# Shaping a minibinder against an Amphi-Trp domain protein

The starting design is a 91-residue minibinder modelled against an Amphi-Trp domain-containing protein from a SAR202 cluster bacterium. All structures and binding effects described here are computed, and none has been measured.

Target: MNTSDSNEKSKVDSEFQKYSLVGSPFKDQLKELDRLIEKTKSGTNIQIETDQENLIAIAPMKAMQGKLKCSISKSETNNWLLKLKIN

Starting design: NSEEEEEEEEEEEELLMEFLIELMLALMSNPDSFEKVLKRAKAILSPESYKKMLKLFIIVMESVEPEDPEVRERKRKSKDEVKKLLDKISQ

Structure prediction before any mutation:
């Protein structure tokens, strides 16, 4: 059975899967960032909303280590938006 | 004593990474502290680790694209300052 961890040959380009970590404790957000970085390395573009400035400070280093690009901006709710993609 | 040296190198690497994170935080949110973090890192890290931290900062900056124009300008200025520090140290 190859439904959830399938060997699918292609994936949808150009769309960001959106996640919100707002309200979670920083340590939980950091753990989730690590998981989402691994997911980005598999070819999924990821957008993360966070209320934690410290997460935004750490993300560039983790992106560099994973050979990813990250884009940082403010969301409409005045939180941070972090976009991850393969470079 | 090779074992003791490895523990000291791991501790130095962790401290280097903590200073690098502090530089990133200063860049994003508290630009007045950027110079203070650099000064502390220079005082605490070995010269080799300080130089490594500066090199990593440049590399990390190549991976981040701030969308806020004010942060973009701070990124540019900070990269230039760090490059000048690296040139001075390397010569």
């Amino acid at each position: 059975m190859n439904t959830s961890d399938s060997n699918e040959k292609s994936k949808v380009d150009s769309e960001f899967q959106k996640y919100s970590l707002v309200g979670s404790p920083f340590k939980d957000q950091l753990k989730e960032l690590d998981r989402l970085i691994e997911k980005t390395k598999s070819g999924t573009n990821i957008q993360i909303e966070t209320d934690q400035e410290n997460l935004i400070a750490i993300a560039p280093m983790k992106a560099m280590q994973g050979k990813l690009k990250c884009s940082i901006s403010k969301s409409e709710t005045n939180n941070w938006l972090l976009k991850l993609k393969i470079n | 004593n090779s074992e003791e040296e490895e523990e000291e190198e791991e501790e130095e690497e962790e401290l280097l990474m903590e200073f690098l994170i502090e530089l990133m935080l200063a860049l994003m949110s508290n630009p007045d502290s950027f110079e203070k973090v650099l000064k502390r890192a220079k005082a605490i890290l070995s010269p080799e680790s300080y130089k490594k931290m500066l090199k990593l900062f440049i590399i990390v900056m190549e991976s981040v694209e701030p969308e806020d124009p004010e942060v973009r300008e701070r990124k540019r200025k900070s990269k230039d300052e760090v490059k000048k520090l690296l040139d001075k140290i390397s010569q």

The binder's first helix lies along a helical stretch of the target, with M17, I21, M24 and L25 covering target E53, A57, I58 and M61. Binder M28 reaches target I72, and binder S29 hydrogen-bonds to target E53. From the binder's third helix, I59, V60 and S63 gather around target M64. Binder residues 63 to 67 then run alongside a target strand, making backbone hydrogen bonds to its C70 and I72.

Each mutant is built from, and compared with, the working design, meaning the best one so far. Mutations always refer to the binder.

## 1. E67F

E67F is predicted to be strongly deleterious. In the loop after the binder's strand, E67 hydrogen-bonds to target S71 and S73 and pairs its backbone with target I72. With phenylalanine, no reliable binding mode emerges. An aromatic ring probably cannot replace a carboxylate beside these serine hydroxyls.

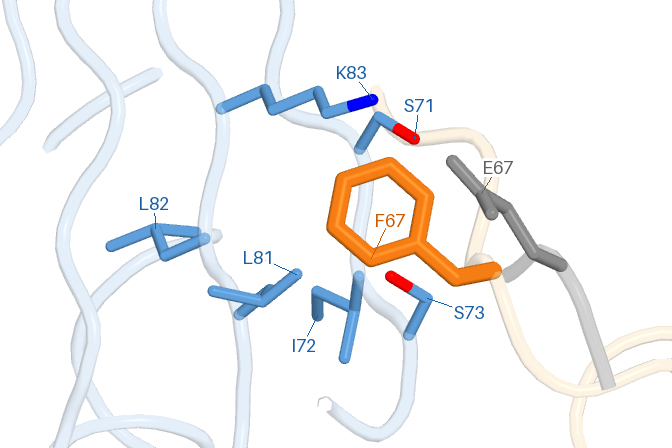
E67F, overlaid on the earlier design's pose, near target S71, I72 and S73, with the old side chain gray, the new one orange and target residues blue. These views use one predicted model apiece and draw its polar contacts as dashes; the description keeps to bonds found in a majority of the models.

## 2. M17R

M17R is predicted to bind more tightly and becomes the working design. Methionine in the first helix rests on target M61, whereas arginine only grazes it. Binder L20 now meets M61, while binder E67 stops packing against target I72. These shifts do not clearly explain the gain, though arginine may suit a position at the rim of the interface.

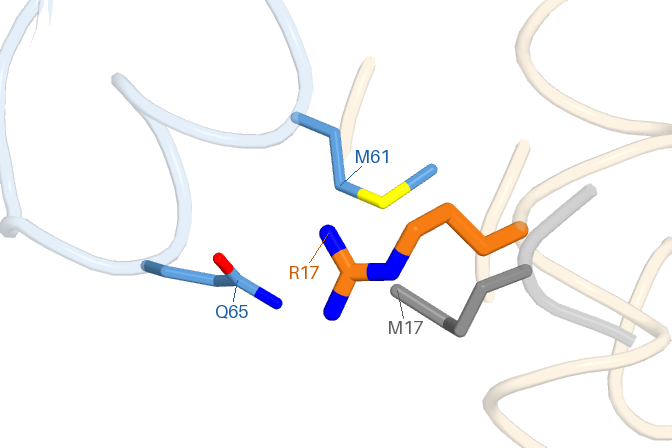
M17R beside target M61 and Q65.

## 3. S29D

S29D is expected to be a much weaker binder. Serine in the first helix hydrogen-bonds to target E53, and the aspartate mutant has no dependable pose. The likely cause is that a hydrogen-bond donor gives way to a negative charge facing another negative charge.

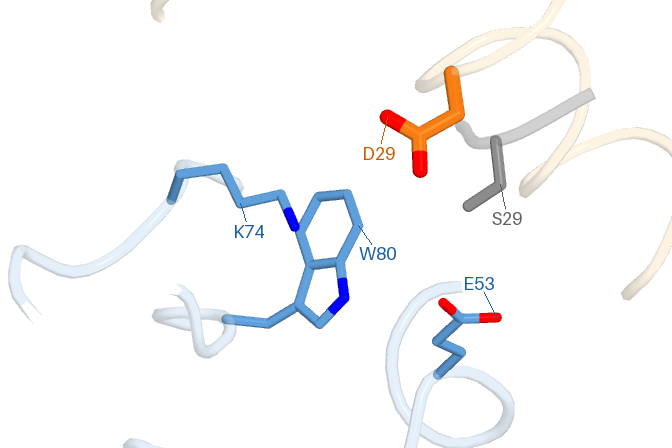
S29D with target E53, K74 and W80.

## 4. L25Y+S49M

L25Y+S49M ranks lower than the working design. Tyrosine keeps leucine's packing on target E53 and A57, and position 49, in the third helix, makes no lasting target contact as either residue. Binder M28 loses touch with target I72, which may contribute, but the two mutations' effects cannot be separated here.

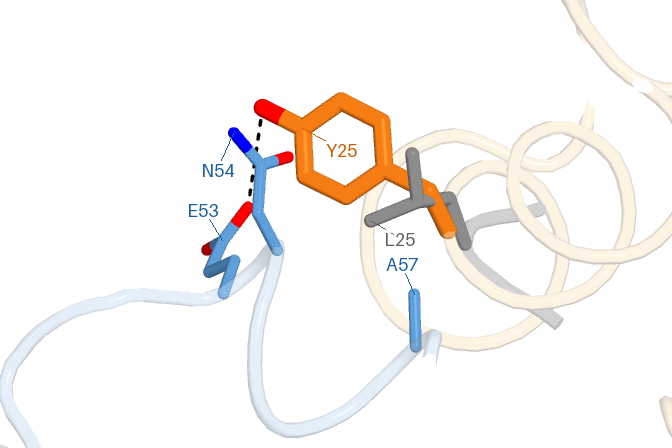
L25Y near target E53, N54 and A57.

## 5. S29E+S63K

S29E+S63K is predicted to be very harmful. Originally, S29 bonds to target E53, while S63 touches target M64 and pairs its backbone with target C70. The mutant cannot be placed on the target with confidence. Glutamate may repeat the repulsion suspected for aspartate, although the bulky lysine could also be responsible.

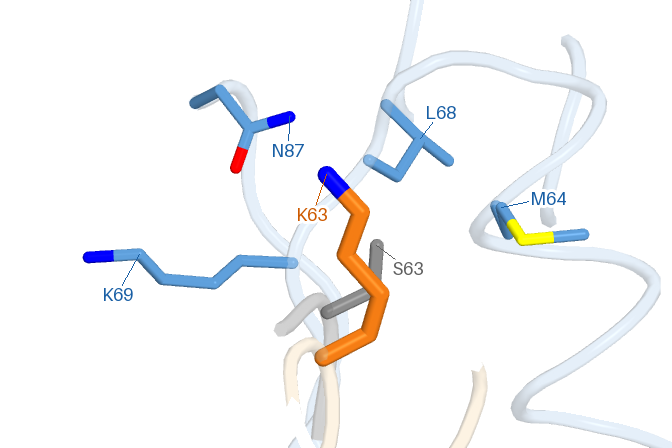
S63K among target M64, L68, K69 and N87.

## 6. E65D

With E65D, the design is predicted to bind more weakly. On the binder's strand, E65 packs against target S71 and makes backbone hydrogen bonds to target C70 and I72. Aspartate keeps only the C70 pairing, and binder L20 leaves target M61. The charge is unchanged, so aspartate's shorter reach and poorer fit to strand geometry are plausible causes.

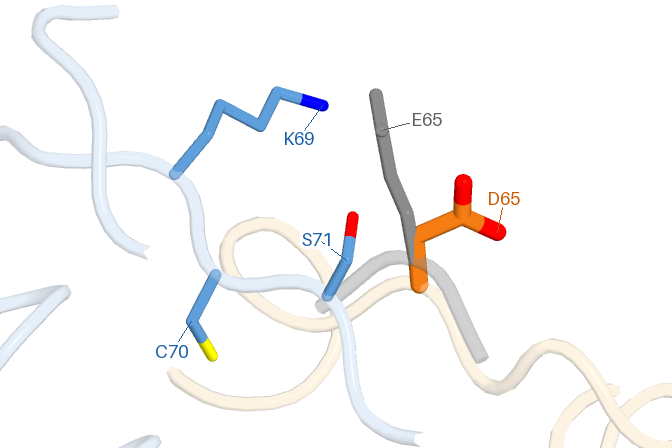
E65D alongside target K69, C70 and S71.

## 7. S29V

S29V is predicted to be beneficial and joins M17R in the working design. Valine gives up the hydrogen bond to target E53 and instead packs against both E53 and target W80. Binder I21 gains target A57, while binder L20 loses target M61. A small nonpolar group beside the tryptophan appears to be worth more than the serine's bond.

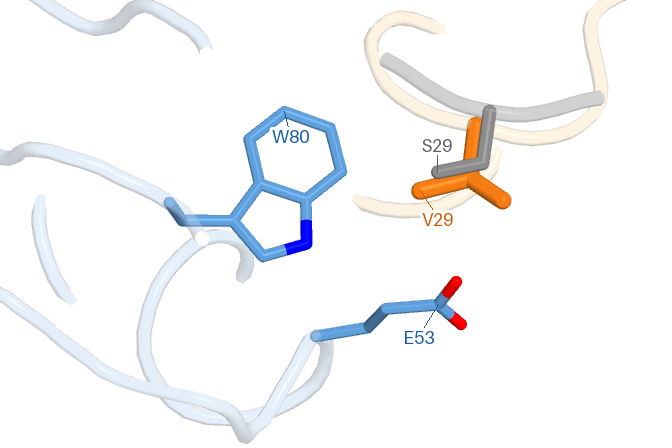
S29V next to target E53 and W80.

## 8. L25I

L25I ranks far lower. Leucine spans target E53 and A57, but isoleucine reaches only A57. Other packing goes too: binder I21 with target M61, binder V29 with target E53, and binder V64 with target C70. The two side chains are isomers, so shape is the likely issue, with branching next to the backbone perhaps changing how the helix sits.

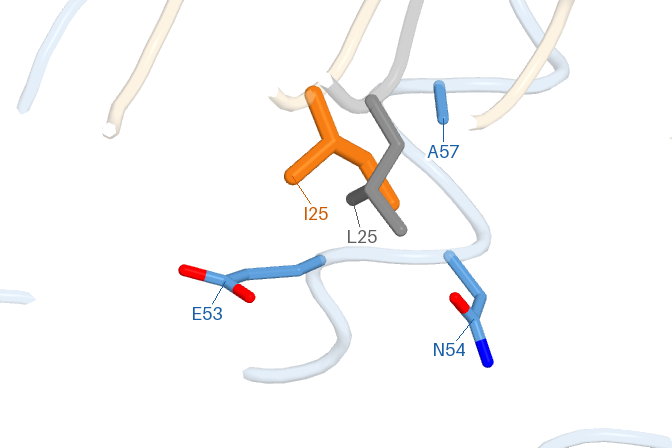
L25I with target E53, N54 and A57.

## 9. S63L

S63L is predicted to bind much more weakly. At the end of the third helix, leucine retains serine's contact with target M64 and backbone bond to target C70. Binder L20 and L56 even gain packing, on target M61 and M64 respectively. However, binder E62 loses its backbone hydrogen bond to target K69, and binder E67 its salt bridge to target K83. Extra bulk may strain this helix-to-strand junction.

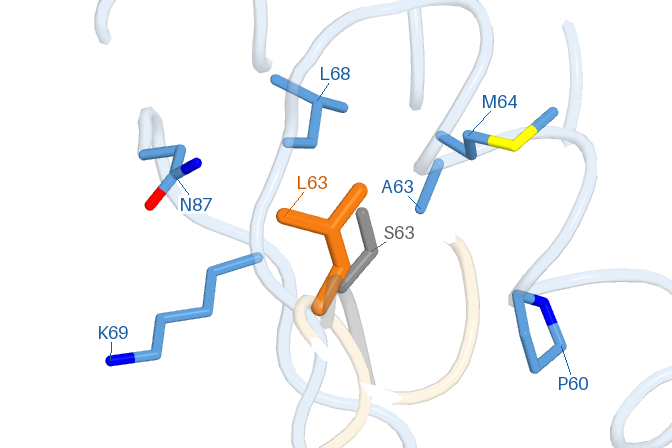
S63L among target P60, M64, L68 and K69.

## 10. E4N+V64I

E4N+V64I is predicted to be highly deleterious. Position 4, early in the first helix, has no persistent target contact before or after. On the binder's strand, V64 nestles against target P60, C70 and I72, whereas isoleucine touches only P60. Binder E65 and E67 lose their backbone bonds to target I72, and binder I21 leaves target M61, although E65 gains a salt bridge to target K85. The larger residue may pry the strands apart, but V64I is not tested alone.

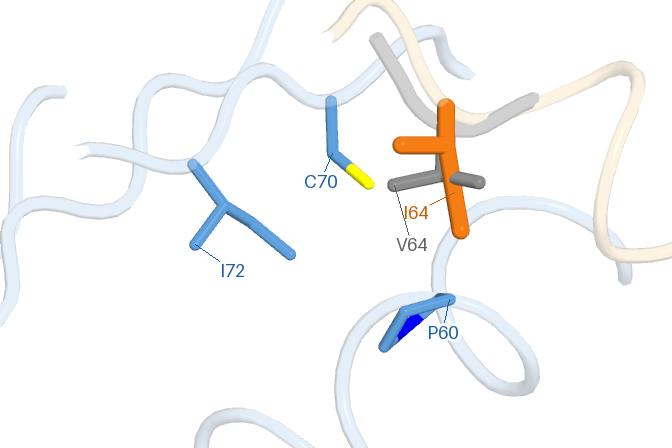
V64I facing target P60, C70 and I72.

## 11. M28L

M28L is predicted to be neutral, so methionine stays. Leucine in the first helix preserves the packing on target I72 and adds target I56, while binder L20 regains target M61. Either hydrophobic side chain seems to suit these isoleucines, and the added contacts bring no clear advantage.

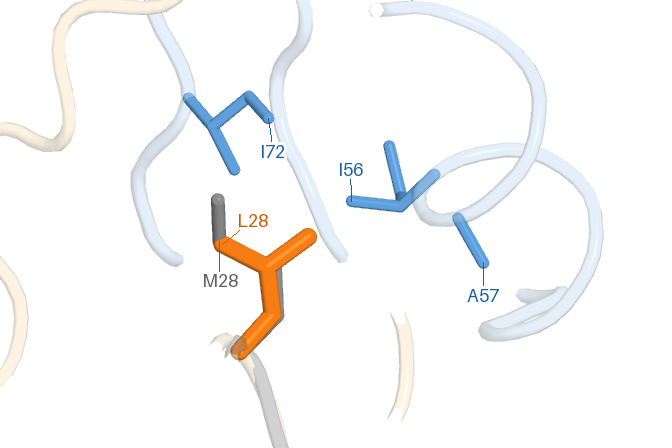
M28L near target I56, A57 and I72.

## 12. L25Y

L25Y alone is predicted to be harmless but no improvement, and it is not kept. Tyrosine covers target E53 and A57 as leucine does and adds a hydrogen bond to E53. Binder M28 gains target I56, while binder R17 loses target M61. The setback in mutant 4 may therefore reflect S49M, or the serine then at position 29.

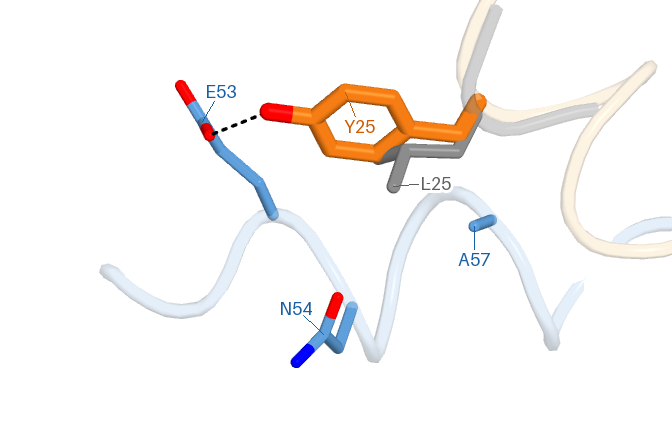
L25Y beside target E53, N54 and A57.

## 13. S63K

On its own, S63K is expected to be a far weaker binder. Lysine keeps serine's contacts with target M64 and C70, and binder L20 gains target M61. As with S63L, binder E62 loses its backbone bond to target K69. Similar outcomes for a charged and a nonpolar residue suggest that size is the problem.

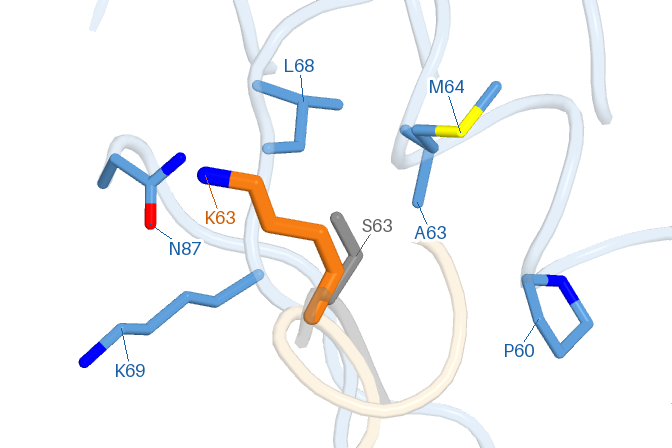
S63K with target P60, M64, L68 and K69.

## 14. I21V

I21V ranks about level with the working design, which keeps isoleucine. The shorter valine still packs on target A57 and I58 but no longer reaches target M61. That contact seems dispensable, perhaps because other binder residues also cover M61.

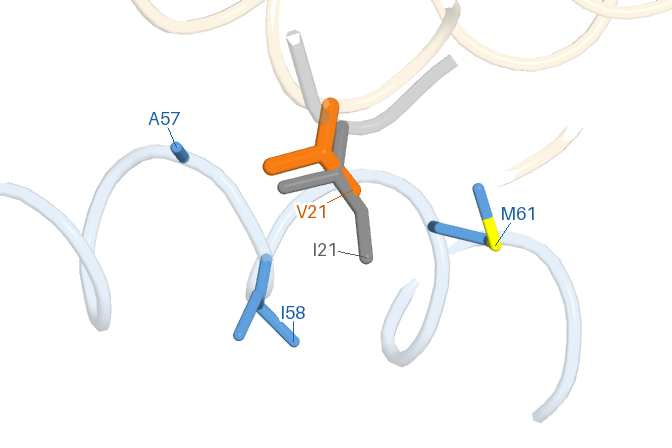
I21V against target A57, I58 and M61.

## 15. M24Q

M24Q is predicted to be severely harmful. Methionine in the first helix lies on target A57 and P60, and the glutamine mutant yields no trustworthy pose. The side chains are similar in length, which points to polarity: an amide pressed against these nonpolar residues would shed water without finding hydrogen-bond partners.

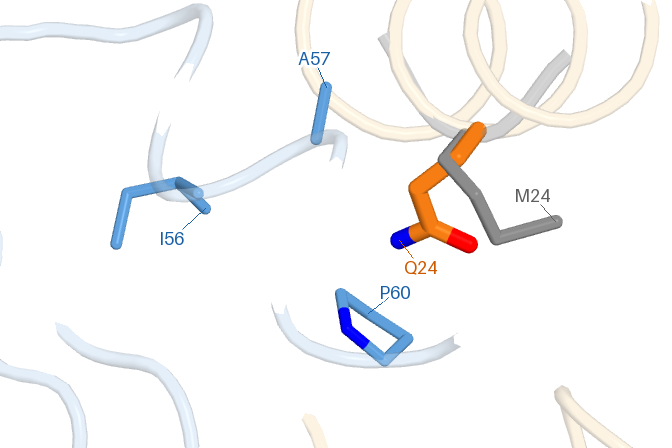
M24Q near target I56, A57 and P60.

## 16. L25M

L25M is predicted to bind about as tightly as the working design and is not adopted. Methionine maintains leucine's packing on target E53 and A57 and extends to target N54. Binder L20 and M28 pick up target M61 and I56, respectively. Like tyrosine, it is apparently tolerated because it still spans E53 and A57.

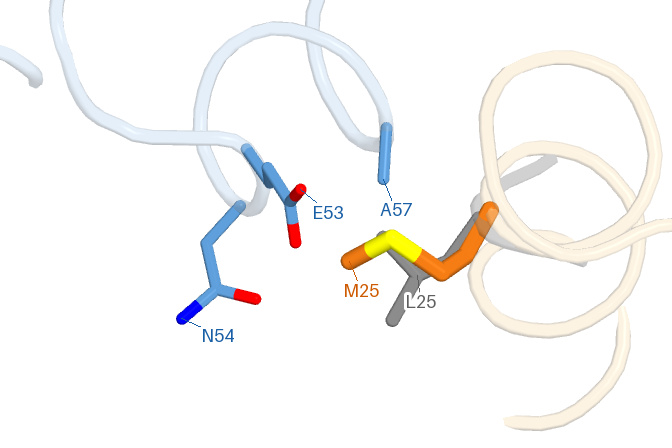
L25M alongside target E53, N54 and A57.

## 17. L25A

L25A is predicted to bind far more weakly. Alanine loses leucine's contact with target E53 and only brushes target A57. It suits helices well, so missing side-chain coverage is the likelier cause. Isoleucine, the other damaging replacement here, also fails to reach E53.

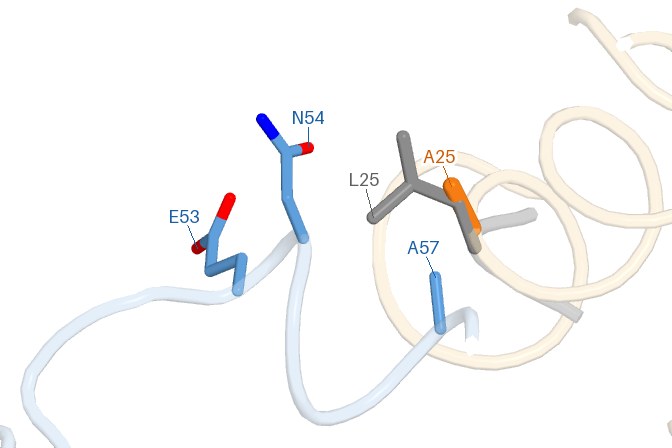
L25A with target E53, N54 and A57.

## 18. L25Y+I59E

L25Y+I59E is expected to be a stronger binder, and both mutations enter the working design. Tyrosine again packs on target E53 and A57 and hydrogen-bonds to E53. In the third helix, glutamate touches target M64 as isoleucine did. Binder L20 gains target M61, and binder M28 gains target I56. Since L25Y alone is neutral in the same background, the gain seems to require I59E, either independently or together with tyrosine. The contacts do not reveal why.

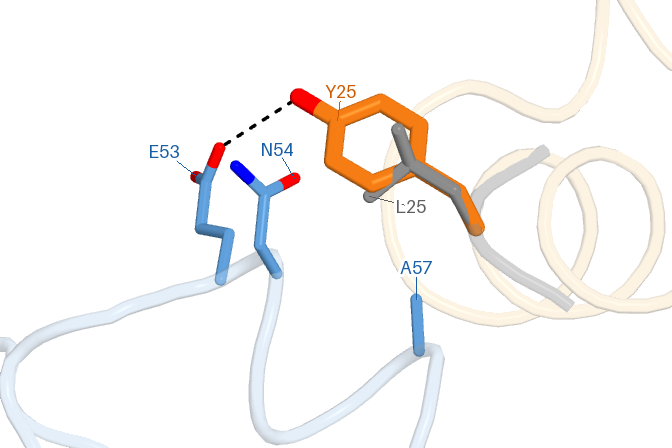
L25Y near target E53, N54 and A57.

## The final design

The best design carries M17R+L25Y+S29V+I59E. It ranks far higher than the starting design, and its interface is modelled with confidence.

Final design: NSEEEEEEEEEEEELLREFLIELMYALMVNPDSFEKVLKRAKAILSPESYKKMLKLFIEVMESVEPEDPEVRERKRKSKDEVKKLLDKISQ

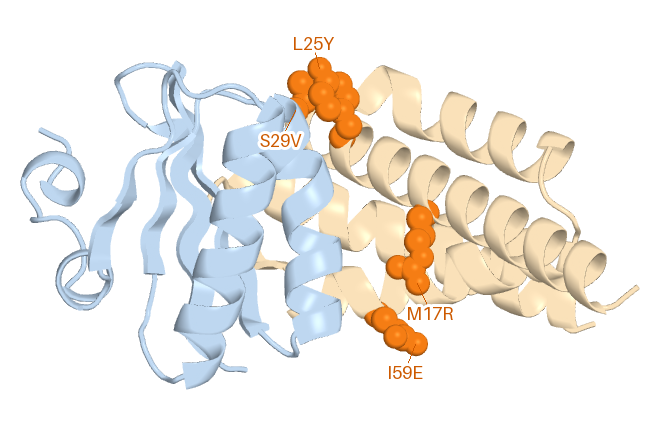
The whole final complex, with the target pale blue, the binder pale orange and side chains that differ from the start as orange spheres.

## What this target wants

The predictions favor nonpolar coverage of the target's helical surface from I56 to M64, supplied by binder L20, I21, M24, M28 and V60. Position 21 accepts isoleucine or valine, and position 28 methionine or leucine. At position 24, methionine is strongly preferred to polar glutamine.

Near target E53, the predictions favor leucine, methionine or tyrosine at binder position 25, all of which span E53 and A57, and they disfavor alanine and isoleucine. Binder position 29 does best with valine against target W80, and acidic residues there are best avoided.

Backbone pairing with target C70 and I72 appears to need a close fit. The predictions favor a small serine at binder position 63 and, less certainly, valine at 64. They also favor binder E65 over aspartate and binder E67 over phenylalanine; in the final model these glutamates form salt bridges with target K69 and K83, respectively.

Charged residues are favored at binder positions 17 and 59, as arginine and glutamate, although the glutamate is tested only alongside Y25. Extra contacts alone are a poor guide, since several mutants gain them without any predicted improvement in binding.